# Designing a minibinder against a bacterial DUF5655 domain-containing protein

Target sequence: MENFISPEHISTKWIENLALEELNMEESGIISFNNHLNPAFLLEESSIDFMNQLRDRFEIYVSRFNEYRGVQNGGIKIFKISNTVNDFMLFRNSLRLIFARKAHDLITIGFLANGKDLFSARLSHEEDHGAPSLHEIRAHVGPFNKITWRFAGEIVDVDALVRHYLTEFIKNSAR

Starting binder sequence: SMDRLSRDDFVELLDMYYDDGEMTEEEYNDYKKKLDEDKGENGYVTPELDDEIRAFVREVYKYL

Predicted starting complex, target first:
């Protein structure tokens, strides 16, 4: 089978936006292009898209987990925390797995047990040093402003990341 | 779609935040009363009540 992406799977939104901007300038008589090649602008779009991608994938797997468990109450819930940056959490049994967009190039992943947990991190049962368990996904801007999202320097496989964190969440939120 | 909470999910959020000490008893009782009076349909809360609880959750996590 060919490894070629067909034309209908290629996004043309960036060129359509340029055409619309040009049309608007022609109609208004004002020359004003947005800086579409500015890395900060591209990172903002990419980070929002990546958060949506993560959440959508969690929704698929969580829905199947709840279905097979046959739960009406006490299943895993996904809750959108923020209406502007697409932060979300999974919660069950006072365990919260939080995905937060801290910057246009930084997404953090955290487990929160019992809110202000005074008994240390529940997930590890390691020494209590007062430091929260926090993982980071960072954007990398390559040649021609190609953006990749990376965990510990490696490009994230969304399904593998979701499988890892959802598995840990299930194990640690079970009774 | 996950745009509005079911009534059961709303109760679960309230119970969690109350049990974890992040919601006062007064806030908890107020939300329970609002849920009882809510005119939501098909097992979902109204958009107004949904917005209220989401605002509460955002304030709790604002600095995390």
């Amino acid at each position: 089978m060919e490894n070629f992406i067909s034309p209908e799977h290629i996004s043309t939104k960036w060129i359509e936006n340029l055409a619309l901007e040009e049309l608007n300038m022609e109609e208004s008589g004002i020359i004003s292009f947005n800086n579409h090649l500015n890395p900060a602008f591209l990172l903002e779009e990419s980070s929002i898209d990546f958060m949506n991608q993560l959440r959508d994938r969690f929704e698929i797997y969580v829905s199947r987990f709840n279905e097979y468990r046959g739960v009406q109450n006490g299943g895993i819930k996904i809750f959108k925390i923020s209406n502007t940056v697409n932060d979300f959490m999974l919660f069950r049994n006072s365990l919260r797995l939080i995905f937060a967009r801290k910057a246009h190039d930084l997404i953090t992943i955290g487990f929160l047990a019992n809110g202000k947990d005074l008994f240390s991190a529940r997930l590890s049962h390691e020494e209590d040093h007062g430091a929260p368990s926090l993982h980071e996904i960072r954007a990398h801007v390559g040649p021609f402003n190609k953006i990749t999202w990376r965990f510990a320097g490696e490009i994230v496989d969304v399904d593998a990341l979701v499988r890892h964190y959802l598995t840990e969440f299930i194990k640690n939120s079970a009774r | 779609s996950m745009d509005r909470l079911s009534r059961d999910d709303f109760v679960e959020l309230l119970d969690m935040y109350y049990d974890d000490g992040e919601m006062t008893e007064e806030e908890y009782n107020d939300y329970k009363k609002k849920l009882d009076e809510d005119k939501g349909e098909n097992g979902y809360v109204t958009p107004e009540l949904d917005d209220e609880i989401r605002a509460f959750v955002r304030e709790v996590y604002k600095y995390l």

All structures and outcomes here were predicted by a model rather than measured, and real binding may differ.

## Candidate 1: methionine in place of Tyr61

Methionine in place of Tyr61, in the binder's third helix, gave a predicted gain. The tyrosine had rested against the target's Met89, Arg96, Ile98 and Leu112 and hydrogen-bonded to Arg96. Methionine kept Ile98 and reached Ile81 and Asp87 instead of the others.

Other binder residues picked up the abandoned partners: Tyr17 met the target's Met89 and hydrogen-bonded to Arg96, while Leu64 settled against the target's Leu112. The flexible methionine may thus have let its neighbours fit better. This became the working design.

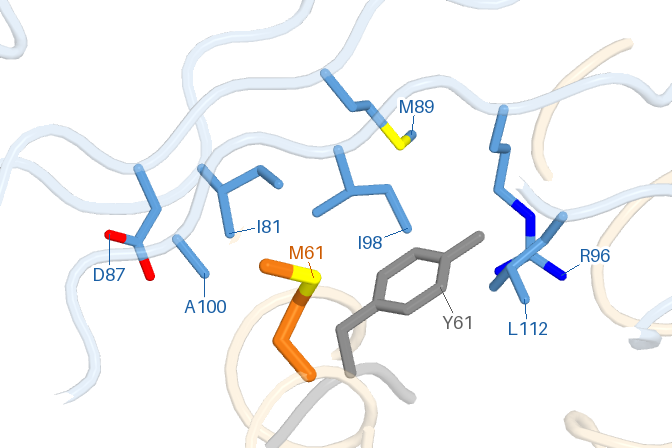
Methionine (orange) in place of Tyr61 (gray), with target residues including Ile81, Asp87, Met89, Arg96 and Ile98 in blue. Each close-up shows one of several predicted models, with close polar atoms joined by dashes; only those that persist from model to model count as bonds in the text.

## Candidate 2: valine in place of Leu5

Valine in place of Leu5, in the loop before the binder's first helix, left predicted binding about the same. Both side chains lay against the target's Phe79, so a shorter aliphatic group apparently covered the ring well enough. The binder lost hydrogen bonds from Tyr17 to the target's Arg96 and from Arg58 to the target's Ile81 backbone, at no evident cost. The working design kept leucine.

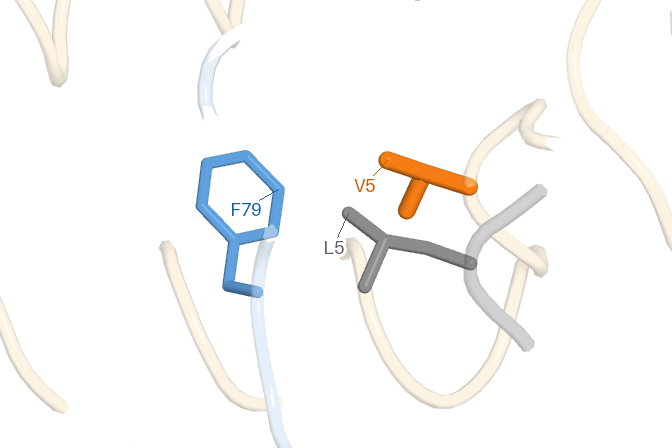
Valine in place of Leu5, beside the target's Phe79.

## Candidate 3: histidine in place of Met16

Histidine in place of Met16, in the binder's first helix, was predicted to weaken binding greatly. Methionine had nestled among the target's Phe91, Ser94 and Arg96, whereas the variant could not be placed reliably. A rigid, polar ring probably could not follow that surface as a flexible, nonpolar chain did. Met16 stayed.

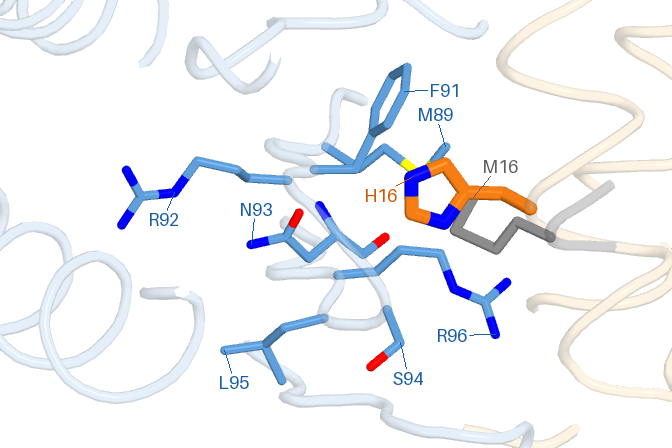
Histidine in place of Met16, near the target's Phe91, Ser94 and Arg96.

## Candidate 4: arginine in place of Leu13

With arginine in place of Leu13, also in the first helix, the binder suffered a large predicted loss. Leucine had made a hydrophobic contact with the target's Phe91. No trustworthy arrangement emerged for the variant, which was dropped. A likely cause was the cost of pushing a long, charged side chain into a nonpolar patch.

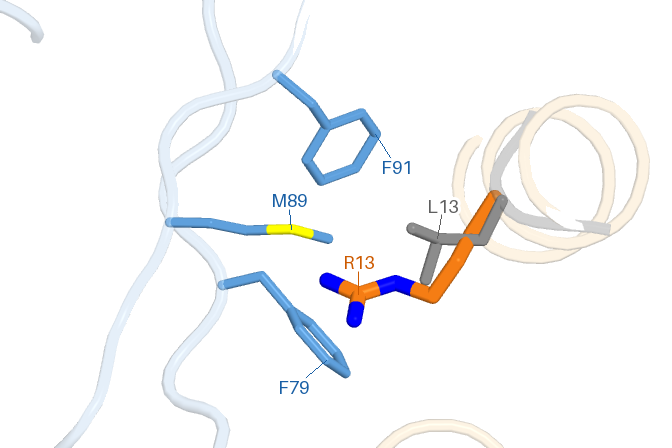
Arginine in place of Leu13, overlaid on the earlier design's pose, with the target's Phe79, Met89 and Phe91.

## Candidate 5: lysine in place of Tyr17

Lysine in place of the binder's Tyr17 was expected to hurt. From the first helix, the tyrosine had touched the target's Met89 and Arg96 and hydrogen-bonded to the latter. The variant's position was uncertain, but lysine would remove the ring and could set a repelling positive charge beside that arginine. Tyrosine was retained.

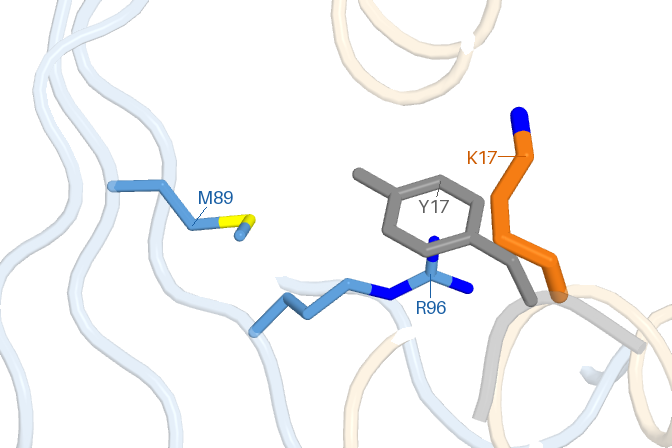
Lysine in place of Tyr17, with the target's Met89 and Arg96.

## Candidate 6: valine in place of Arg54

Valine in place of Arg54, in the binder's third helix, made little difference in silico. Arginine had leaned on the target's Phe79 and donated a hydrogen bond to the backbone of Lys80. Valine kept only the Phe79 contact, and the binder's Tyr17 drew away from the target's Met89. Its compactness may have offset the missing bond. The working design was unchanged.

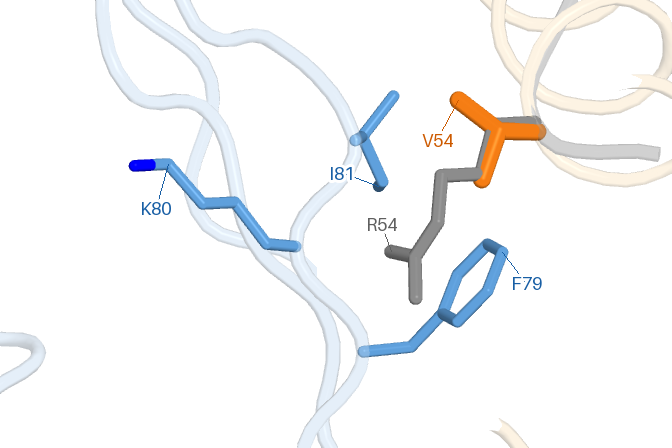
Valine in place of Arg54, alongside the target's Phe79, Lys80 and Ile81.

## Candidate 7: aspartate in place of Met2

Aspartate in place of Met2, in the binder's opening loop, was predicted to be roughly neutral. Neither residue held a lasting contact with the target, which probably explained why the added charge mattered so little. The binder's Tyr17 again lost touch with the target's Met89. The substitution was not carried forward.

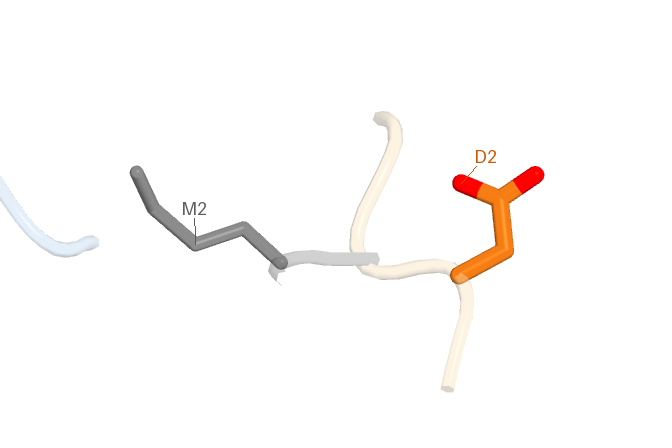
Aspartate in place of Met2, with the old binder overlaid on the new pose and no target residue near enough to show.

## Candidate 8: tyrosine in place of Leu13

The binder with tyrosine in place of Leu13 underperformed badly in silico and was set aside. Leucine's packing against the target's Phe91 gave way to a complex too uncertain to interpret. Aromatic rings often pair well, but here a larger ring with a polar hydroxyl may not have fitted the space that leucine filled.

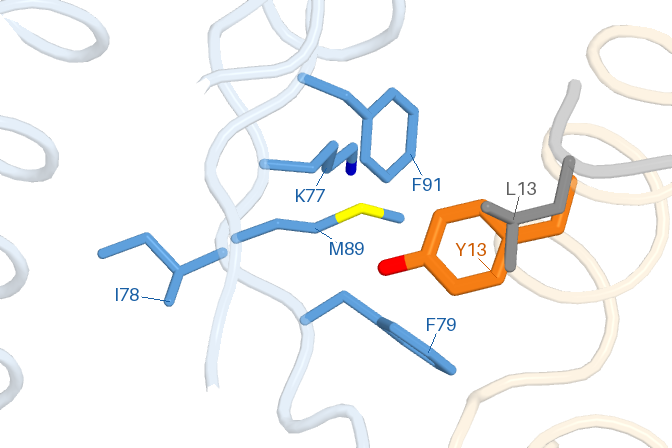
Tyrosine in place of Leu13, among target residues including Phe79, Met89 and Phe91.

## Candidate 9: leucine in place of Arg54

Leucine in place of the binder's Arg54 brought a predicted loss and was not kept. Leucine might suit the target's Phe79, but it could not reproduce arginine's hydrogen bond to the Lys80 backbone, and its placement was unreliable. Since valine had also lacked that bond without penalty, leucine's greater bulk was plausibly part of the problem.

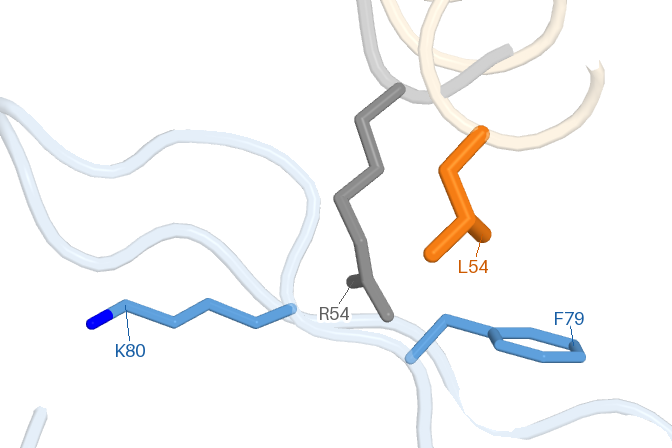
Leucine in place of Arg54, next to the target's Phe79 and Lys80.

## Candidate 10: tyrosine in place of Met16

Tyrosine in place of the binder's Met16 was expected to hurt severely. No dependable contacts replaced those of methionine with the target's Phe91, Ser94 and Arg96. Together with the histidine result, this suggested that the site needed a slender, adaptable chain and accommodated polar rings poorly. The working design held on to methionine.

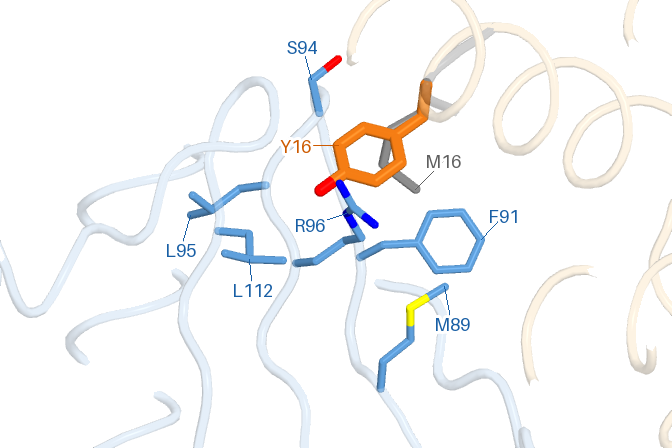
Tyrosine in place of Met16, overlaid on the earlier design's pose, near the target's Phe91, Ser94 and Arg96.

## Candidate 11: tyrosine in place of Met2

Tyrosine in place of the binder's Met2 produced no clear predicted change. Unlike methionine, it reached the target, at Lys80, Ser82 and Asn83. Meanwhile the binder's Arg58 moved onto the target's Val85, giving up Ser82 and its hydrogen bond to the Ile81 backbone. The new contacts may simply have balanced the lost ones, and Met2 remained.

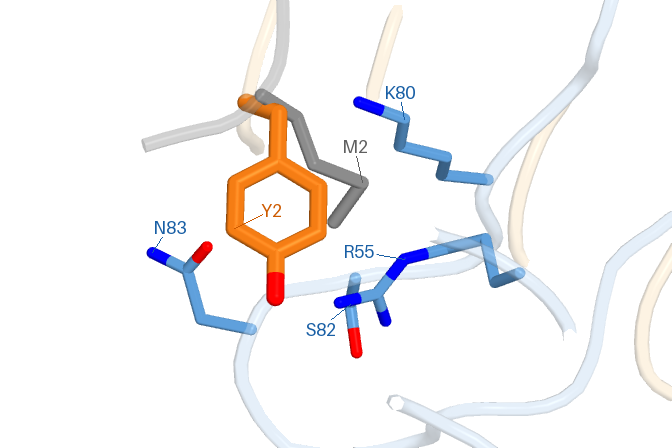
Tyrosine in place of Met2, with the target's Arg55, Lys80, Ser82 and Asn83.

## Candidate 12: tyrosine in place of Glu12

Tyrosine in place of Glu12, in the binder's first helix, was predicted to weaken binding. Glutamate had formed a salt bridge with the target's Lys77 and lain against Phe91. The variant had no well-defined position, perhaps because a neutral ring could not replace the charge pairing. Glutamate was kept.

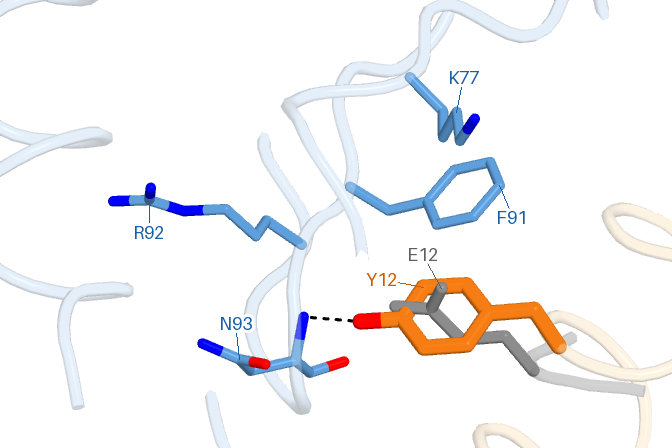
Tyrosine in place of Glu12, near the target's Lys77, Phe91, Arg92 and Asn93.

## Candidate 13: proline in place of Leu13

Putting proline in place of the binder's Leu13 led to a steep predicted loss, and the candidate was discarded. Its contacts could not be read with confidence. Proline has less reach toward the target's Phe91 than leucine, and because it lacks a backbone amide hydrogen, it may also have distorted the first helix.

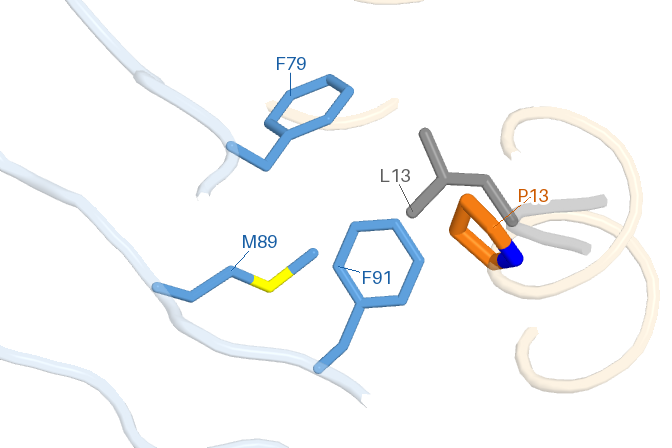
Proline in place of Leu13, with the target's Phe79, Met89 and Phe91.

## Candidate 14: phenylalanine in place of Leu5

With phenylalanine in place of Leu5, the binder underperformed the working design in silico. Leucine and valine had each sat against the target's Phe79, but this variant found no convincing fit. The position seemed to accept modest aliphatic groups more readily than a broad, rigid ring. Leu5 stayed.

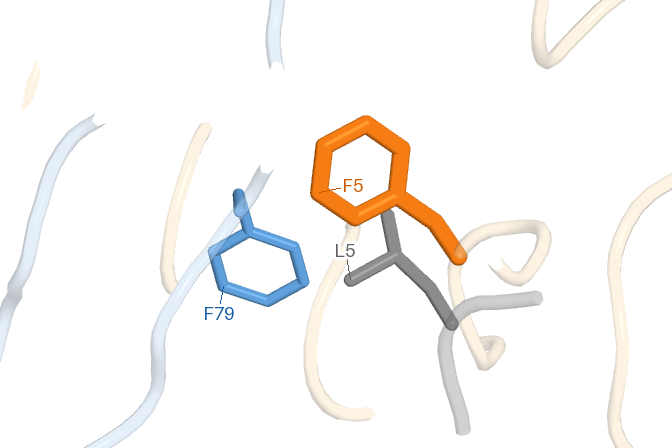
Phenylalanine in place of Leu5, beside the target's Phe79.

## Candidate 15: methionine in place of Arg54

Methionine in place of the binder's Arg54 was expected to hurt and was passed over. Whether it preserved the contact with the target's Phe79 was unclear, as the modelled complex was doubtful. Like leucine, it may have taken up much of arginine's room without supplying the compensating hydrogen bond to the target's Lys80.

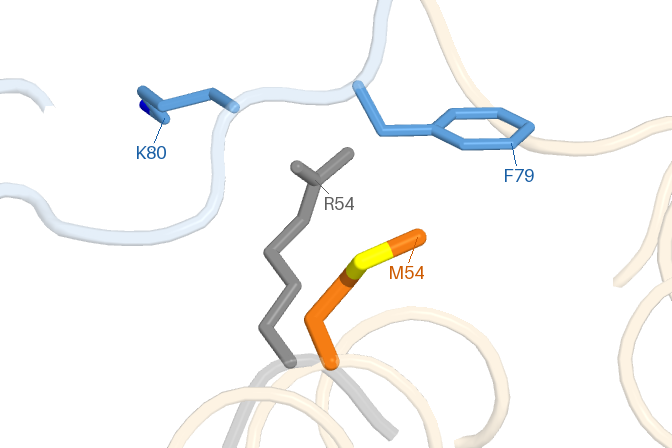
Methionine in place of Arg54, with the target's Phe79 and Lys80.

## Candidate 16: glutamate in place of Leu13

Glutamate in place of the binder's Leu13 was predicted to weaken binding sharply. The variant could not be positioned with any certainty, and burying a carboxylate where leucine had met the target's Phe91 would probably be costly. With both charges, tyrosine and proline all faring poorly, the site appeared to need a medium-sized, helix-friendly hydrophobic residue. Leucine remained.

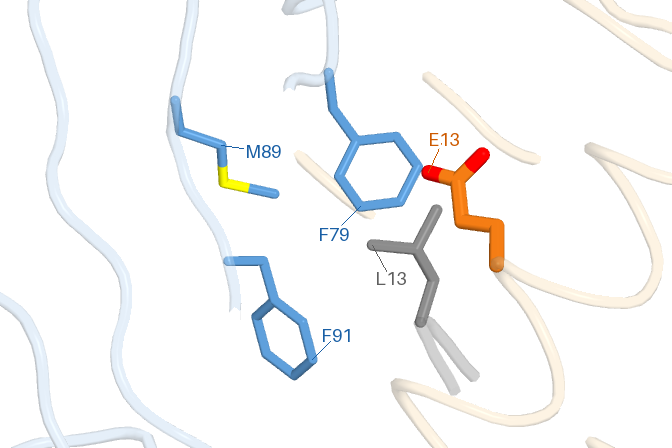
Glutamate in place of Leu13, near the target's Phe79, Met89 and Phe91.

## Candidate 17: alanine in place of Arg54

Alanine in place of the binder's Arg54 brought a large predicted gain. It gave up the hydrogen bond to the target's Lys80 backbone but kept Phe79 and added Ile81 and Ser82. Elsewhere, the binder's Asp3 formed a salt bridge with the target's Lys80, while its Leu5 and Ile53 met the target's Phe91 and Phe79, respectively. The binder's Asp9 lost its salt bridge to the target's Lys77, and its Tyr17 left the target's Met89.

A small side chain probably let the third helix sit more snugly. That reading fitted the whole series: valine broke even, the larger leucine and methionine lost ground, and arginine may have partly paid for its bulk with a hydrogen bond. The alanine variant became the working design.

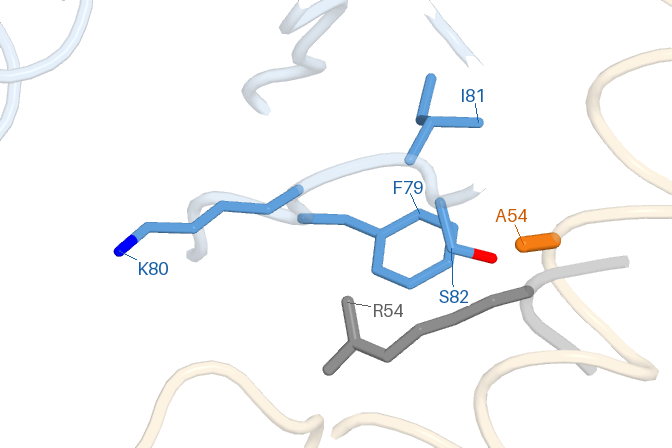
Alanine in place of Arg54, with the target's Phe79, Lys80, Ile81 and Ser82.

## Candidate 18: tyrosine in place of Asp20

Tyrosine in place of Asp20, in the binder's first helix, caused a large predicted loss. Aspartate had formed a salt bridge with the target's Arg96, touched Asn114 and Gly115, and hydrogen-bonded to the Gly115 backbone. Tyrosine merely rested on the target's Ser94 and Asn114, and the salt bridge from the binder's Asp3 to the target's Lys80 also disappeared. Ring packing was apparently a poor exchange for these polar interactions, so Asp20 was retained.

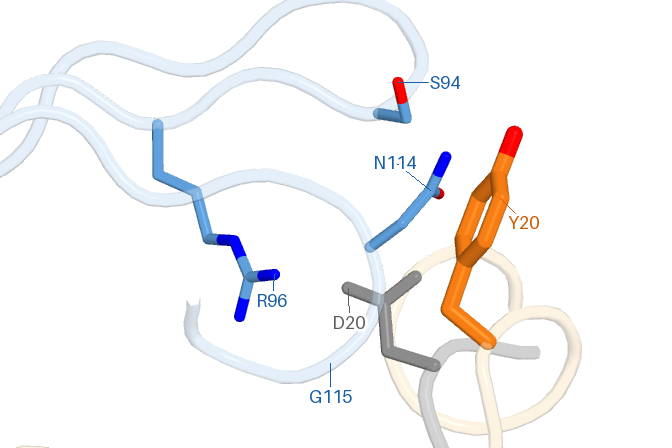
Tyrosine in place of Asp20, among the target's Ser94, Arg96, Asn114 and Gly115.

## Candidate 19: tyrosine in place of Asp50

With tyrosine in place of Asp50, in the third helix, the binder outperformed the working design in silico. Aspartate had only grazed the target's Phe79 and Lys80, whereas tyrosine lay against Phe79 and hydrogen-bonded to the Lys80 backbone, the partner once held by the binder's Arg54. Combining an aromatic surface with a polar bond probably suited this spot, although the binder's Leu5 lost contact with the target's Phe91. The substitution was carried forward.

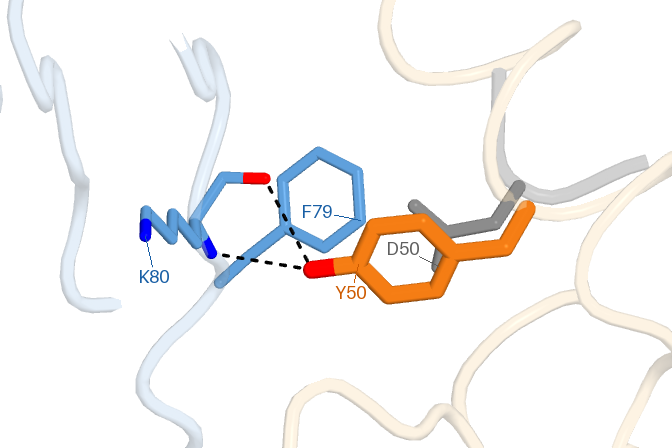
Tyrosine in place of Asp50, beside the target's Phe79 and Lys80.

## The resulting design

The best design carried methionine in place of Tyr61, alanine in place of Arg54 and tyrosine in place of Asp50. It far outperformed the starting binder in silico, and its interface was predicted with confidence.

Final binder sequence: SMDRLSRDDFVELLDMYYDDGEMTEEEYNDYKKKLDEDKGENGYVTPELYDEIAAFVREVMKYL

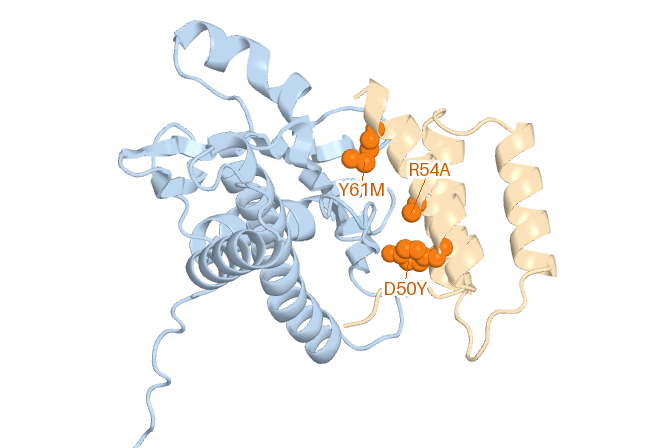
The whole final complex, with the target in pale blue, the binder in pale orange and the side chains that differ from the start as orange spheres.

## What this target wants from a binder

The predictions favored nonpolar cover for the target's Phe79 and Phe91. The binder's Leu13 and Met16 tolerated none of the replacements tried, while position 5 accepted leucine or valine. In the third helix, the preference was for tyrosine at 50 and a very small residue at 54, which joined Ile53 and Val57 around the target's Phe79, and for flexible methionine at 61 against the target's Ile81 and Ile98.

Around this core, the predictions favored polar partners for the target's basic residues: the binder's Glu12 for Lys77, and its Asp20 and Tyr17 for Arg96, which also paired with the binder's untested Glu22. Binder position 2 mattered little. The changes predicted to be worth avoiding were charge, tyrosine or proline at 13, rings at 5 and 16, lysine at 17, bulky nonpolar chains at 54, and trading the acids at 12 and 20 for tyrosine.